# Residue-level analysis of a helical minibinder against a bacterial phosphoribosyltransferase domain

## The target surface and the starting interface

The target is a phosphoribosyltransferase domain-containing protein from Bacteria, and the sequence shown may be one domain of it.

Target sequence: MLRTVAALIQSGLDIILPRKERVVRIDSYRAEDIPVSPAEHEACGVRITTLMQYREEAVADCIKALKYDRAGIAAALLADALAEYLREEIVNMQQFSTKPVVLAPVPLHASRERERGFNQVASILDALPREFKDGTLSRVEPHALARVRATPQQTRLSRSERLQNVANAFAAEGGALRGCHIILVDDVTTTGATLAAAAQPLAGESVTLLALAHA

Starting minibinder sequence: MKTRDERIEEQYEEESRELRRLAEAEYERRRRYLEEQGYRSPEFQEEYRRRYEESVEEMEEILLLELVLQ

Here is the predicted structure of the unmutated complex.
Amino acid sequence: MLRTVAALIQSGLDIILPRKERVVRIDSYRAEDIPVSPAEHEACGVRITTLMQYREEAVADCIKALKYDRAGIAAALLADALAEYLREEIVNMQQFSTKPVVLAPVPLHASRERERGFNQVASILDALPREFKDGTLSRVEPHALARVRATPQQTRLSRSERLQNVANAFAAEGGALRGCHIILVDDVTTTGATLAAAAQPLAGESVTLLALAHA
Amino acid sequence: MKTRDERIEEQYEEESRELRRLAEAEYERRRRYLEEQGYRSPEFQEEYRRRYEESVEEMEEILLLELVLQ
């Protein structure tokens, strides 16, 4: 696990390199070229669905491109793959429930939000077909969750209080998610810990935890 | 006898140290390779290091989160 995480760090650094080959490959991809292999994982006491394997070149290319080059093209390719999966899942859910379905991105880490000014997962959700955004199949709530911001007083907390704050890293915004089936979406997951934490403020609601890729 | 929280923090420190050891070794190997390929400007090296540190910090946060949630 630690070696996988270390390798993911190094893979992420590649985004600052000039990558003519990656740009050429991305321009040539069609939705069919993005290999989708849905899988379920259990991690941190929760079940997580992943759609793709980060080790696939097309997948890694698109996820890296969200953060730098060709972000619009990559978002559209990933959204097409996500839409194909979600259409079946939402229709299946509708056989057994009348709850509205809401798609919500996991919030960016604060440092990345300041650097880029937008959430890459929210960009993918925005690129979905209209029926996922207008209430026909679902709606998108791009600000439904937020990361809890640390304050200066928190540096004087006990060990127990500090660890409790780590577990409570996310908060739900208002009542927009009550009575809905919520699909939380992240771009890449390793252990599922971030998705498990993001689900905590939604305890008592119906939640599906989804990452586009597993690394 | 250590408390649950003391055990979590000790395990976090151990795993964070190992994560940094593995990641730093690969980072330095890659950095030297890129230097040999002509990526030598102080601006590039500084940006490469900065992004490395941010990524490691994010993964350490995920690691701690995993330990706390288990």

No measured binding data enter this chapter; every structure and every effect described is a computed prediction.

The binder is a pair of helices joined by a short loop, and both helices lie across the target. The centre of the site is the target's amino-terminal helix, which offers Leu2, Val5, Leu8, Ile9, Leu13 and Ile16, with Leu17 and Pro18 just beyond it. To one side is a second greasy patch formed by Val166, Phe170, Ala193, Ala196 and Ala197, next to the polar loop residues Thr190 and Thr191. Around these surfaces stand basic residues: Arg112, Arg147, Arg159 and Arg162.

In the starting model, binder residues Leu19, Leu22, Tyr52 and Met59 cover the central helix, while Leu64, Leu65 and Leu69, near the end of helix 2, reach the second patch. Binder Glu9 forms salt bridges with target Arg159 and Arg162, and binder Glu58 forms one with target Arg112. Each mutant below is compared with the working design, meaning the best design up to that point.

## The Met1 end and the pocket around Val166

The first mutant combines glutamate 15 to leucine, arginine 51 to lysine and leucine 65 to phenylalanine, and is predicted to be beneficial. On helix 1, Glu15 makes only slight contact with target Leu2, whereas Leu15 rests against Met1. On helix 2, Lys51 keeps the neighbouring Ile16 and the salt bridge to Glu115 that Arg51 has. Leu65 touches Val166, Ala193 and Ala197; Phe65 keeps these and adds Ala169, Phe170 and Thr194. Greater hydrophobic coverage may explain the gain, but the binder also shifts its placement and the substitutions are not separated here. All three enter the working design.

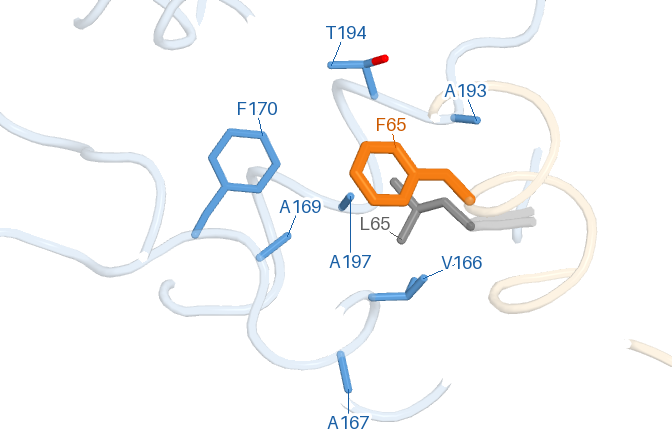
Close-up of leucine 65 to phenylalanine, with the old side chain in gray, the new one in orange and target residues, including Val166, Phe170 and Ala193, in blue. Here and below, any dashes link polar atoms that lie close in one sampled model; only those that persist from model to model count as bonds in the text.

Isoleucine 62 to methionine, on helix 2, is predicted to be deleterious. Both side chains lie against target Leu8, so the local contact does not explain the result. Elsewhere, Arg30 loses a hydrogen bond to Gln10 and Phe44 loses its contact with Pro18, while Leu22 gains Ile9. Whether these distant changes matter is unclear. Ile62 stays.

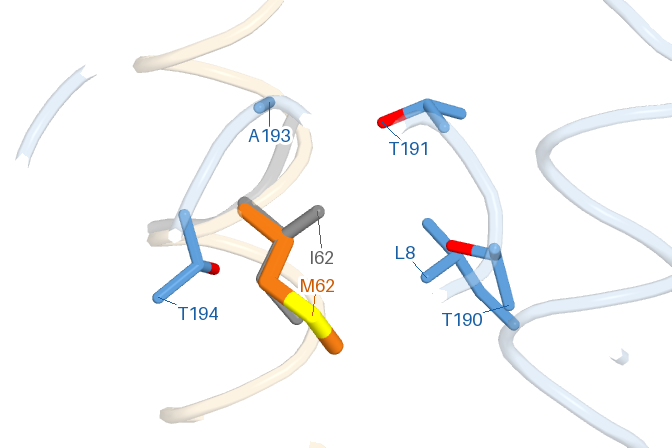
Close-up of isoleucine 62 to methionine, with target residues including Leu8, Thr191 and Ala193.

Phenylalanine 65 to alanine is predicted to be roughly neutral. The small side chain gives up nearly all of the pocket, keeping only a slight approach to Val166 and Ala193. Nearby, binder Glu61 exchanges its salt bridge with Arg147 for a hydrogen bond to His109, and Val68 gains Leu163. These rearrangements may offset the lost contact, though the model does not establish it. The working design keeps Phe65.

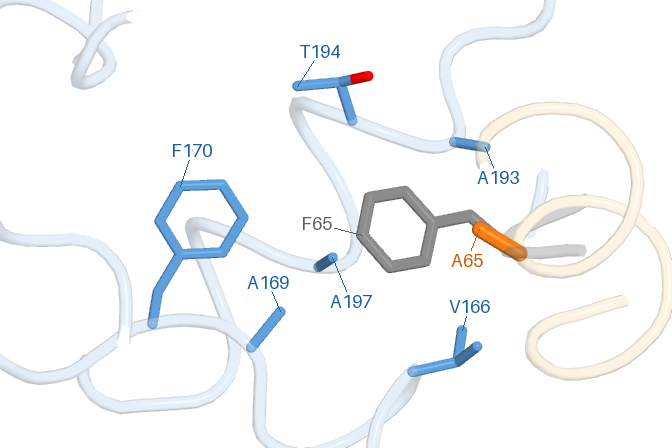
Close-up of phenylalanine 65 to alanine, with target residues including Val166, Phe170 and Ala193.

## The end of helix 2 and the Thr191 loop

The mutant with tyrosine 27 to isoleucine and leucine 69 to glutamine is predicted to be strongly deleterious. On helix 1, Ile27 makes firmer contact with target Leu13 than Tyr27 does. At the far end of helix 2, Leu69 sits among Cys44, Val166, Ala196 and Ala197; Gln69 retains Cys44, touches Ala193 and makes a hydrogen bond to that residue's backbone. A polar amide probably suits this greasy pocket poorly despite the new bond, but the pair is tested only together. Neither substitution is kept.

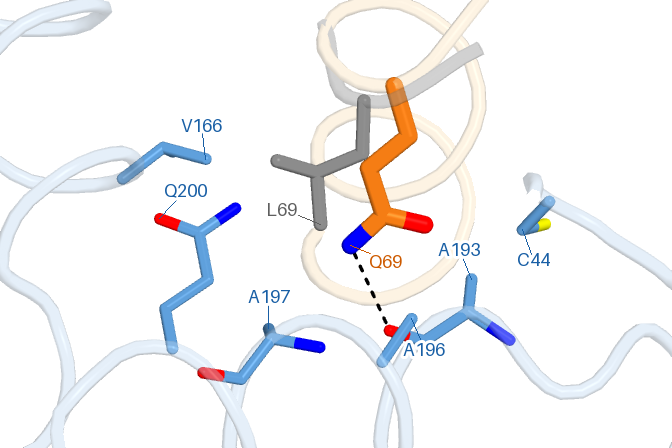
Close-up of leucine 69 to glutamine, with target residues including Cys44, Ala193, Ala196 and Ala197.

Arginine 30 to glutamine, on helix 1, together with isoleucine 62 to glutamate, on helix 2, is predicted to be beneficial. Arg30 has a salt bridge to target Asp14 and hydrogen bonds to Gln10 and the backbone of Leu13; Gln30 gives these up and lies against Leu17. Glu62 keeps the contact with Leu8 that Ile62 has, and adds hydrogen bonds to Thr191, one of them to its backbone. The polar, charged side chain plausibly suits this threonine-bearing loop better than a purely hydrophobic one. The share owed to each substitution remains open, and both join the working design.

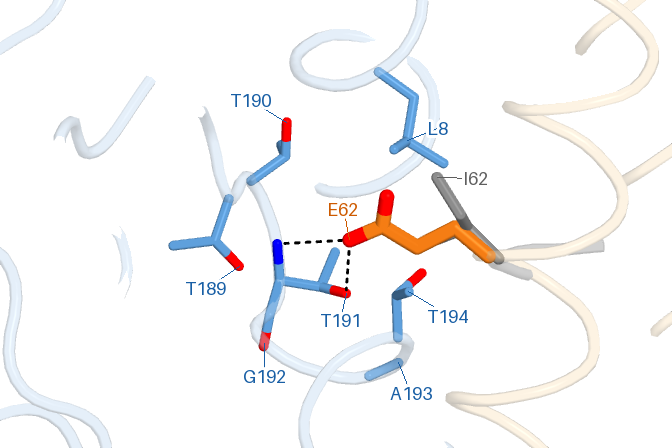
Close-up of isoleucine 62 to glutamate, with target residues including Leu8, Thr190, Thr191 and Ala193.

For phenylalanine 65 to methionine, the substitution is predicted to be deleterious. Met65 still touches Val166, Ala193, Thr194 and Ala197, but no longer reaches Ala169 or Phe170. Loss of the aromatic ring beside target Phe170 is a possible reason, although it fits awkwardly with the neutral alanine result in the earlier working design. Phe65 remains.

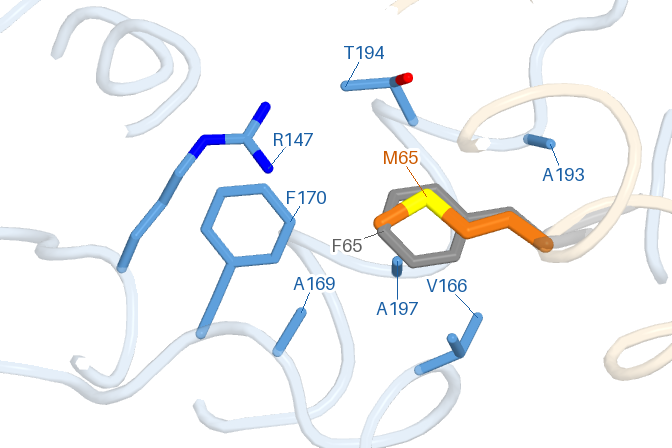
Close-up of phenylalanine 65 to methionine, with target residues including Val166, Ala169, Phe170 and Ala193.

Leucine 15 to methionine combined with glutamate 62 to proline is predicted to be deleterious. Leu15 rests on target Met1 and Val5, while Met15 holds no lasting contact. Glu62 loses its hydrogen bonds to Thr191 and its contact with Leu8, and Pro62 only grazes Ala193 and Thr194. Proline has no charged group to replace the carboxylate, which may contribute, but the loss at position 15 is mixed into the same result. The working design is unchanged.

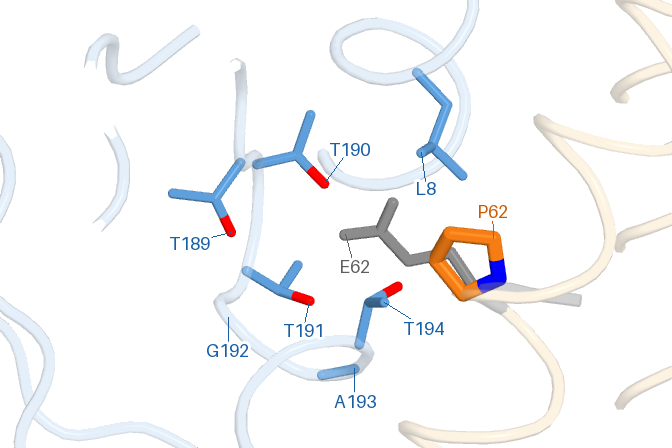
Close-up of glutamate 62 to proline, with target residues including Leu8, Thr191, Ala193 and Thr194.

Glutamate 57 to lysine, leucine 63 to lysine and leucine 69 to arginine, all on helix 2, form a mutant predicted to be strongly deleterious. Beforehand, Glu57 sits near His109 and Ser111, Leu63 lightly meets Met1 and Leu8, and Leu69 fills the space beside Cys44, Ala196 and Ala197. Afterwards the model settles on no reliable placement, so the new contacts cannot be read. Adding positive charge to a binder that faces several target arginines is a likely problem, though no single substitution can be blamed. All three are set aside.

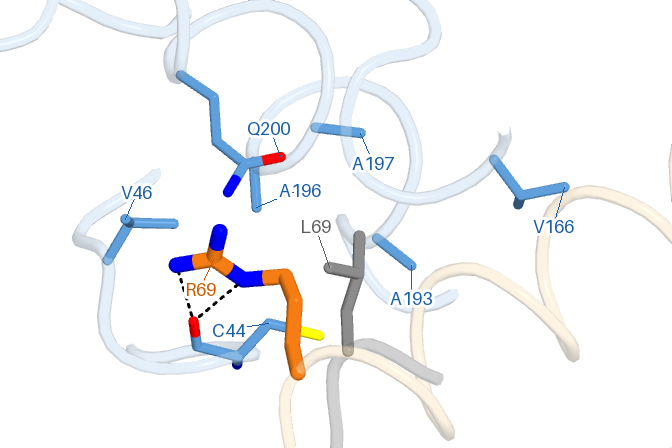
Close-up of leucine 69 to arginine, with target residues including Cys44, Val166, Ala196 and Ala197.

Phenylalanine 65 to leucine, tested alone, is predicted to be deleterious. Leu65 keeps Val166, Ala193 and Ala197 but loses Ala169, Phe170 and Thr194. Nearby, Glu62 also loses its hydrogen bond to the backbone of Thr191. The smaller, non-aromatic side chain may fill the pocket less completely, again with the reservation that alanine appears neutral in an earlier background. The phenylalanine is retained.

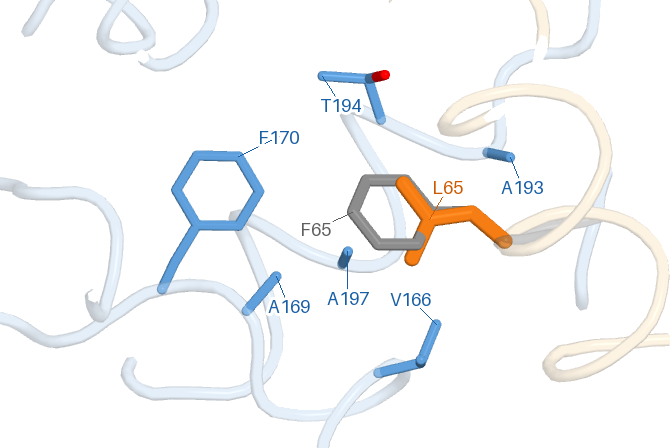
Close-up of phenylalanine 65 to leucine, with target residues including Val166, Ala169, Phe170 and Ala193.

## The Pro18 edge and the upper part of helix 1

Glutamine 30 to arginine, leucine 34 to tyrosine and phenylalanine 65 to leucine together are predicted to be deleterious. Arg30 regains the salt bridge to target Asp14 and the hydrogen bonds to Gln10 and the Leu13 backbone. Leu34 covers both Leu17 and Pro18, whereas Tyr34 touches only Pro18. Leu65 again loses Ala169, Phe170 and Thr194. Since this last change is unfavourable by itself, it may account for much of the result; the other two are not isolated. None is carried forward.

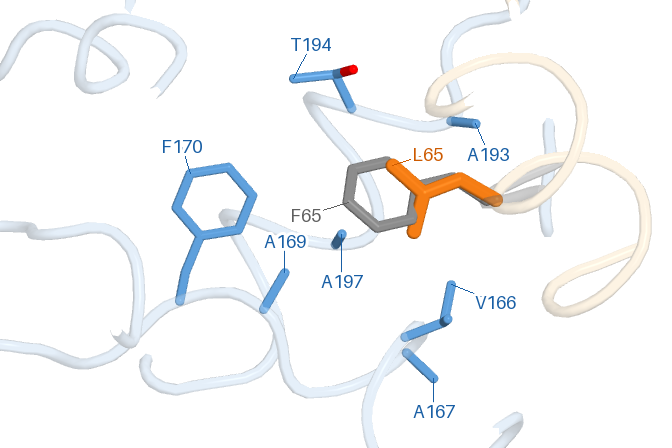
Close-up of phenylalanine 65 to leucine in the combined mutant, with target residues including Val166, Ala169, Phe170 and Ala193.

Leucine 63 to alanine is predicted to be deleterious. Leu63, on helix 2, makes light contact with target Met1 and Leu8, and Ala63 makes none that lasts. The binder also shifts: Leu15 leaves Val5, and Leu19 and Leu22 leave Ile9, while Leu34 gains Leu13. The loss of hydrophobic contact along helix 1 may outweigh the small change at position 63 itself. Leu63 stays.

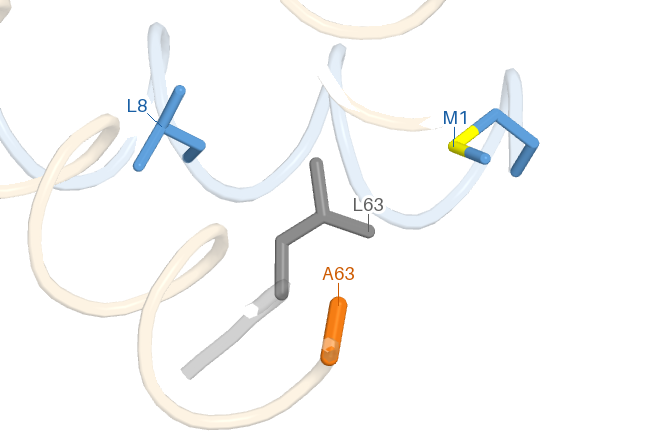
Close-up of leucine 63 to alanine, with target residues Met1 and Leu8.

Alanine 23 to methionine, on helix 1, with tyrosine 39 to leucine, in the loop, is predicted to be deleterious. Met23 keeps target Ile9 and adds Leu13. Tyr39, however, lies against Pro18 and Lys20, and Leu39 holds neither; Leu34 and Phe44 also move away from Pro18. The weakened cover over Pro18 is the likelier cause, but the pair is not separated. The working design keeps Ala23 and Tyr39.

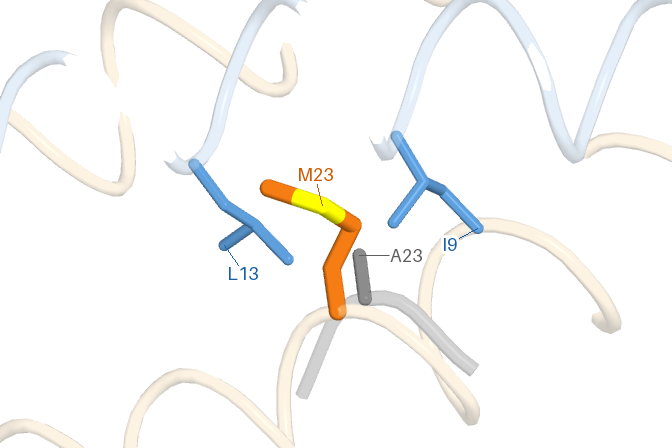
Close-up of alanine 23 to methionine, with target residues Ile9 and Leu13.

Glutamate 35 to isoleucine, on helix 1, is predicted to be beneficial. Neither side chain has a lasting contact with the target. Elsewhere, Lys51 no longer sits close to the like-charged Arg116, and Glu66 loses a hydrogen bond to Thr4. Direct contacts therefore do not explain the gain, and its origin remains uncertain. Ile35 enters the working design.

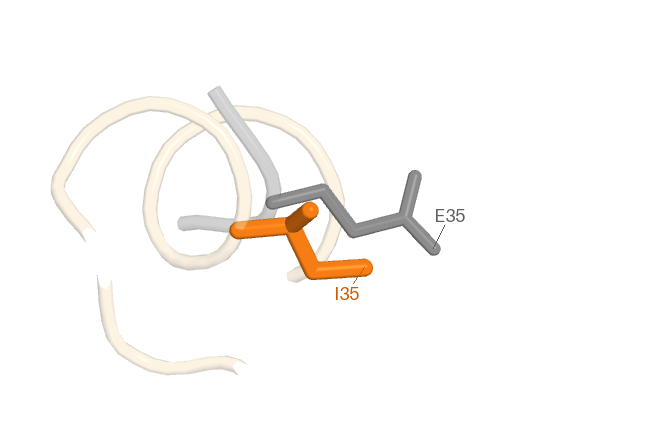
Close-up of glutamate 35 to isoleucine, where no target residue is close enough to be drawn.

## The Met1 corner and the Arg112 loop

Leucine 63 to tryptophan with glutamate 66 to valine, both on helix 2, is predicted to be strongly deleterious. Trp63 rests on Met1 but loses the light approaches to Val5 and Leu8 that Leu63 has, and residue 66 moves from Met1 to Thr191. The binder shifts, Leu15 and Leu19 leave Val5, and Leu19 also leaves Ile9. The large tryptophan may be hard to accommodate here, although the valine could contribute too. Both substitutions are rejected.

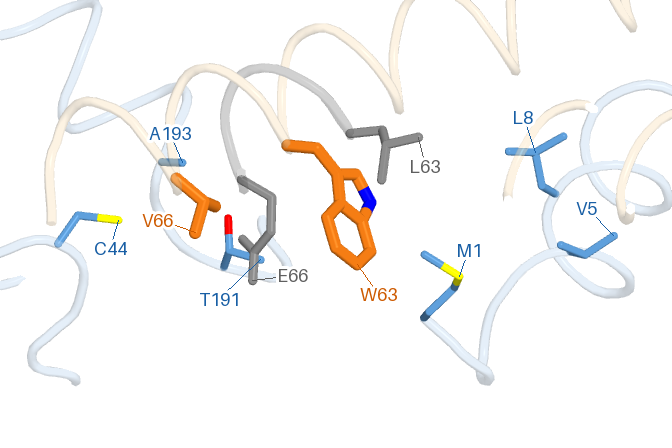
Close-up of leucine 63 to tryptophan and glutamate 66 to valine, with target residues including Met1, Val5, Leu8 and Thr191.

Glutamine 11 to arginine, tyrosine 48 to methionine and glutamate 54 to aspartate make a mutant predicted to be strongly deleterious. Residue 11, on helix 1, stays only lightly in touch with Met1. On helix 2, Tyr48 lies against Ile16, but Met48 merely approaches it. Glu54 rests on Arg112; Asp54 instead meets Ser111 and forms a salt bridge with Arg114, while coming close to the like-charged Glu115. That repulsion may offset the new salt bridge, but the combined result assigns no blame. The working design stands.

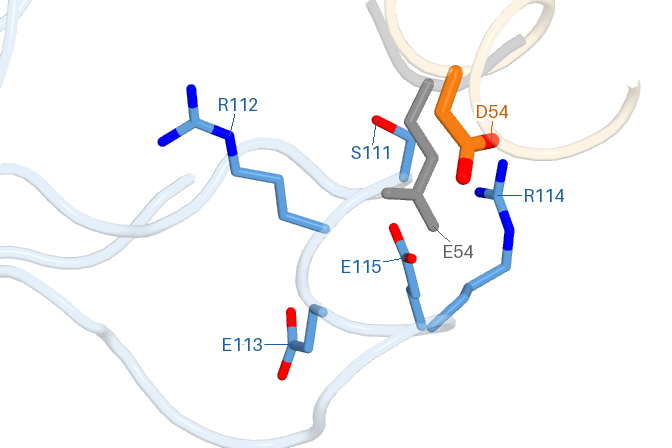
Close-up of glutamate 54 to aspartate, with target residues including Ser111, Arg112, Arg114 and Glu115.

## The complete interface

The best design overall is the one carrying Leu15, Gln30, Ile35, Lys51, Glu62 and Phe65. It is predicted to be far better than the starting design, and its modelled interface is confident.

Final minibinder sequence: MKTRDERIEEQYEELSRELRRLAEAEYERQRRYLIEQGYRSPEFQEEYRRKYEESVEEMEEELLFELVLQ

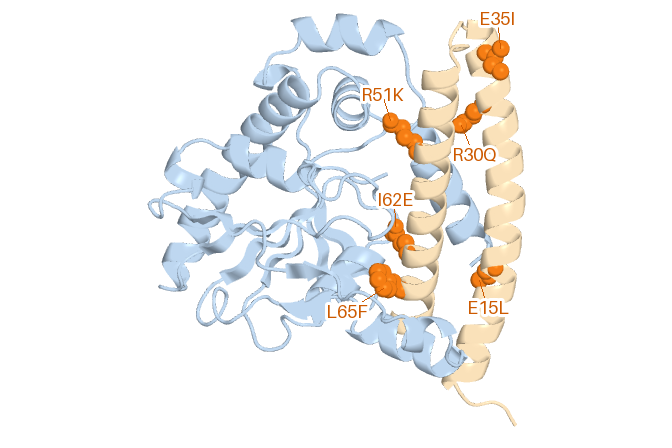
The whole final complex, with the target in pale blue, the binder in pale orange and the side chains that differ from the start as orange spheres.

## What this target wants from a binder

The predictions favor a hydrophobic stripe along the target's amino-terminal helix. Binder Leu15, Leu19, Leu22, Tyr52 and Met59 supply it, with Leu34, Tyr39 and Phe44 covering Leu17 and Pro18. Leu63 appears finely balanced: alanine alone is unfavourable there, and lysine and tryptophan both occur in strongly unfavourable combinations.

In the second patch, position 65 favors phenylalanine over leucine or methionine, each tested alone. The neutral alanine result, from an earlier background, warns against reading this as a simple rule of size. Position 69 seems to need a hydrophobic side chain, since glutamine and arginine both accompany large predicted losses, though never alone.

Beside Thr191, glutamate 62 is the favored choice, but its gain arrives together with Gln30. Facing the target's arginines, the final model places binder Glu9, Glu13, Glu58 and Glu61 in salt bridges; these positions are never substituted, so their value is inferred from contacts alone. Ile35 is a reminder that a residue without target contact can still improve a prediction.

The predictions advise against adding positive charge along helix 2, putting polar groups into the pocket near Cys44 and Ala197, and uncovering Pro18. Where substitutions are tested together, these remain cautions rather than settled rules.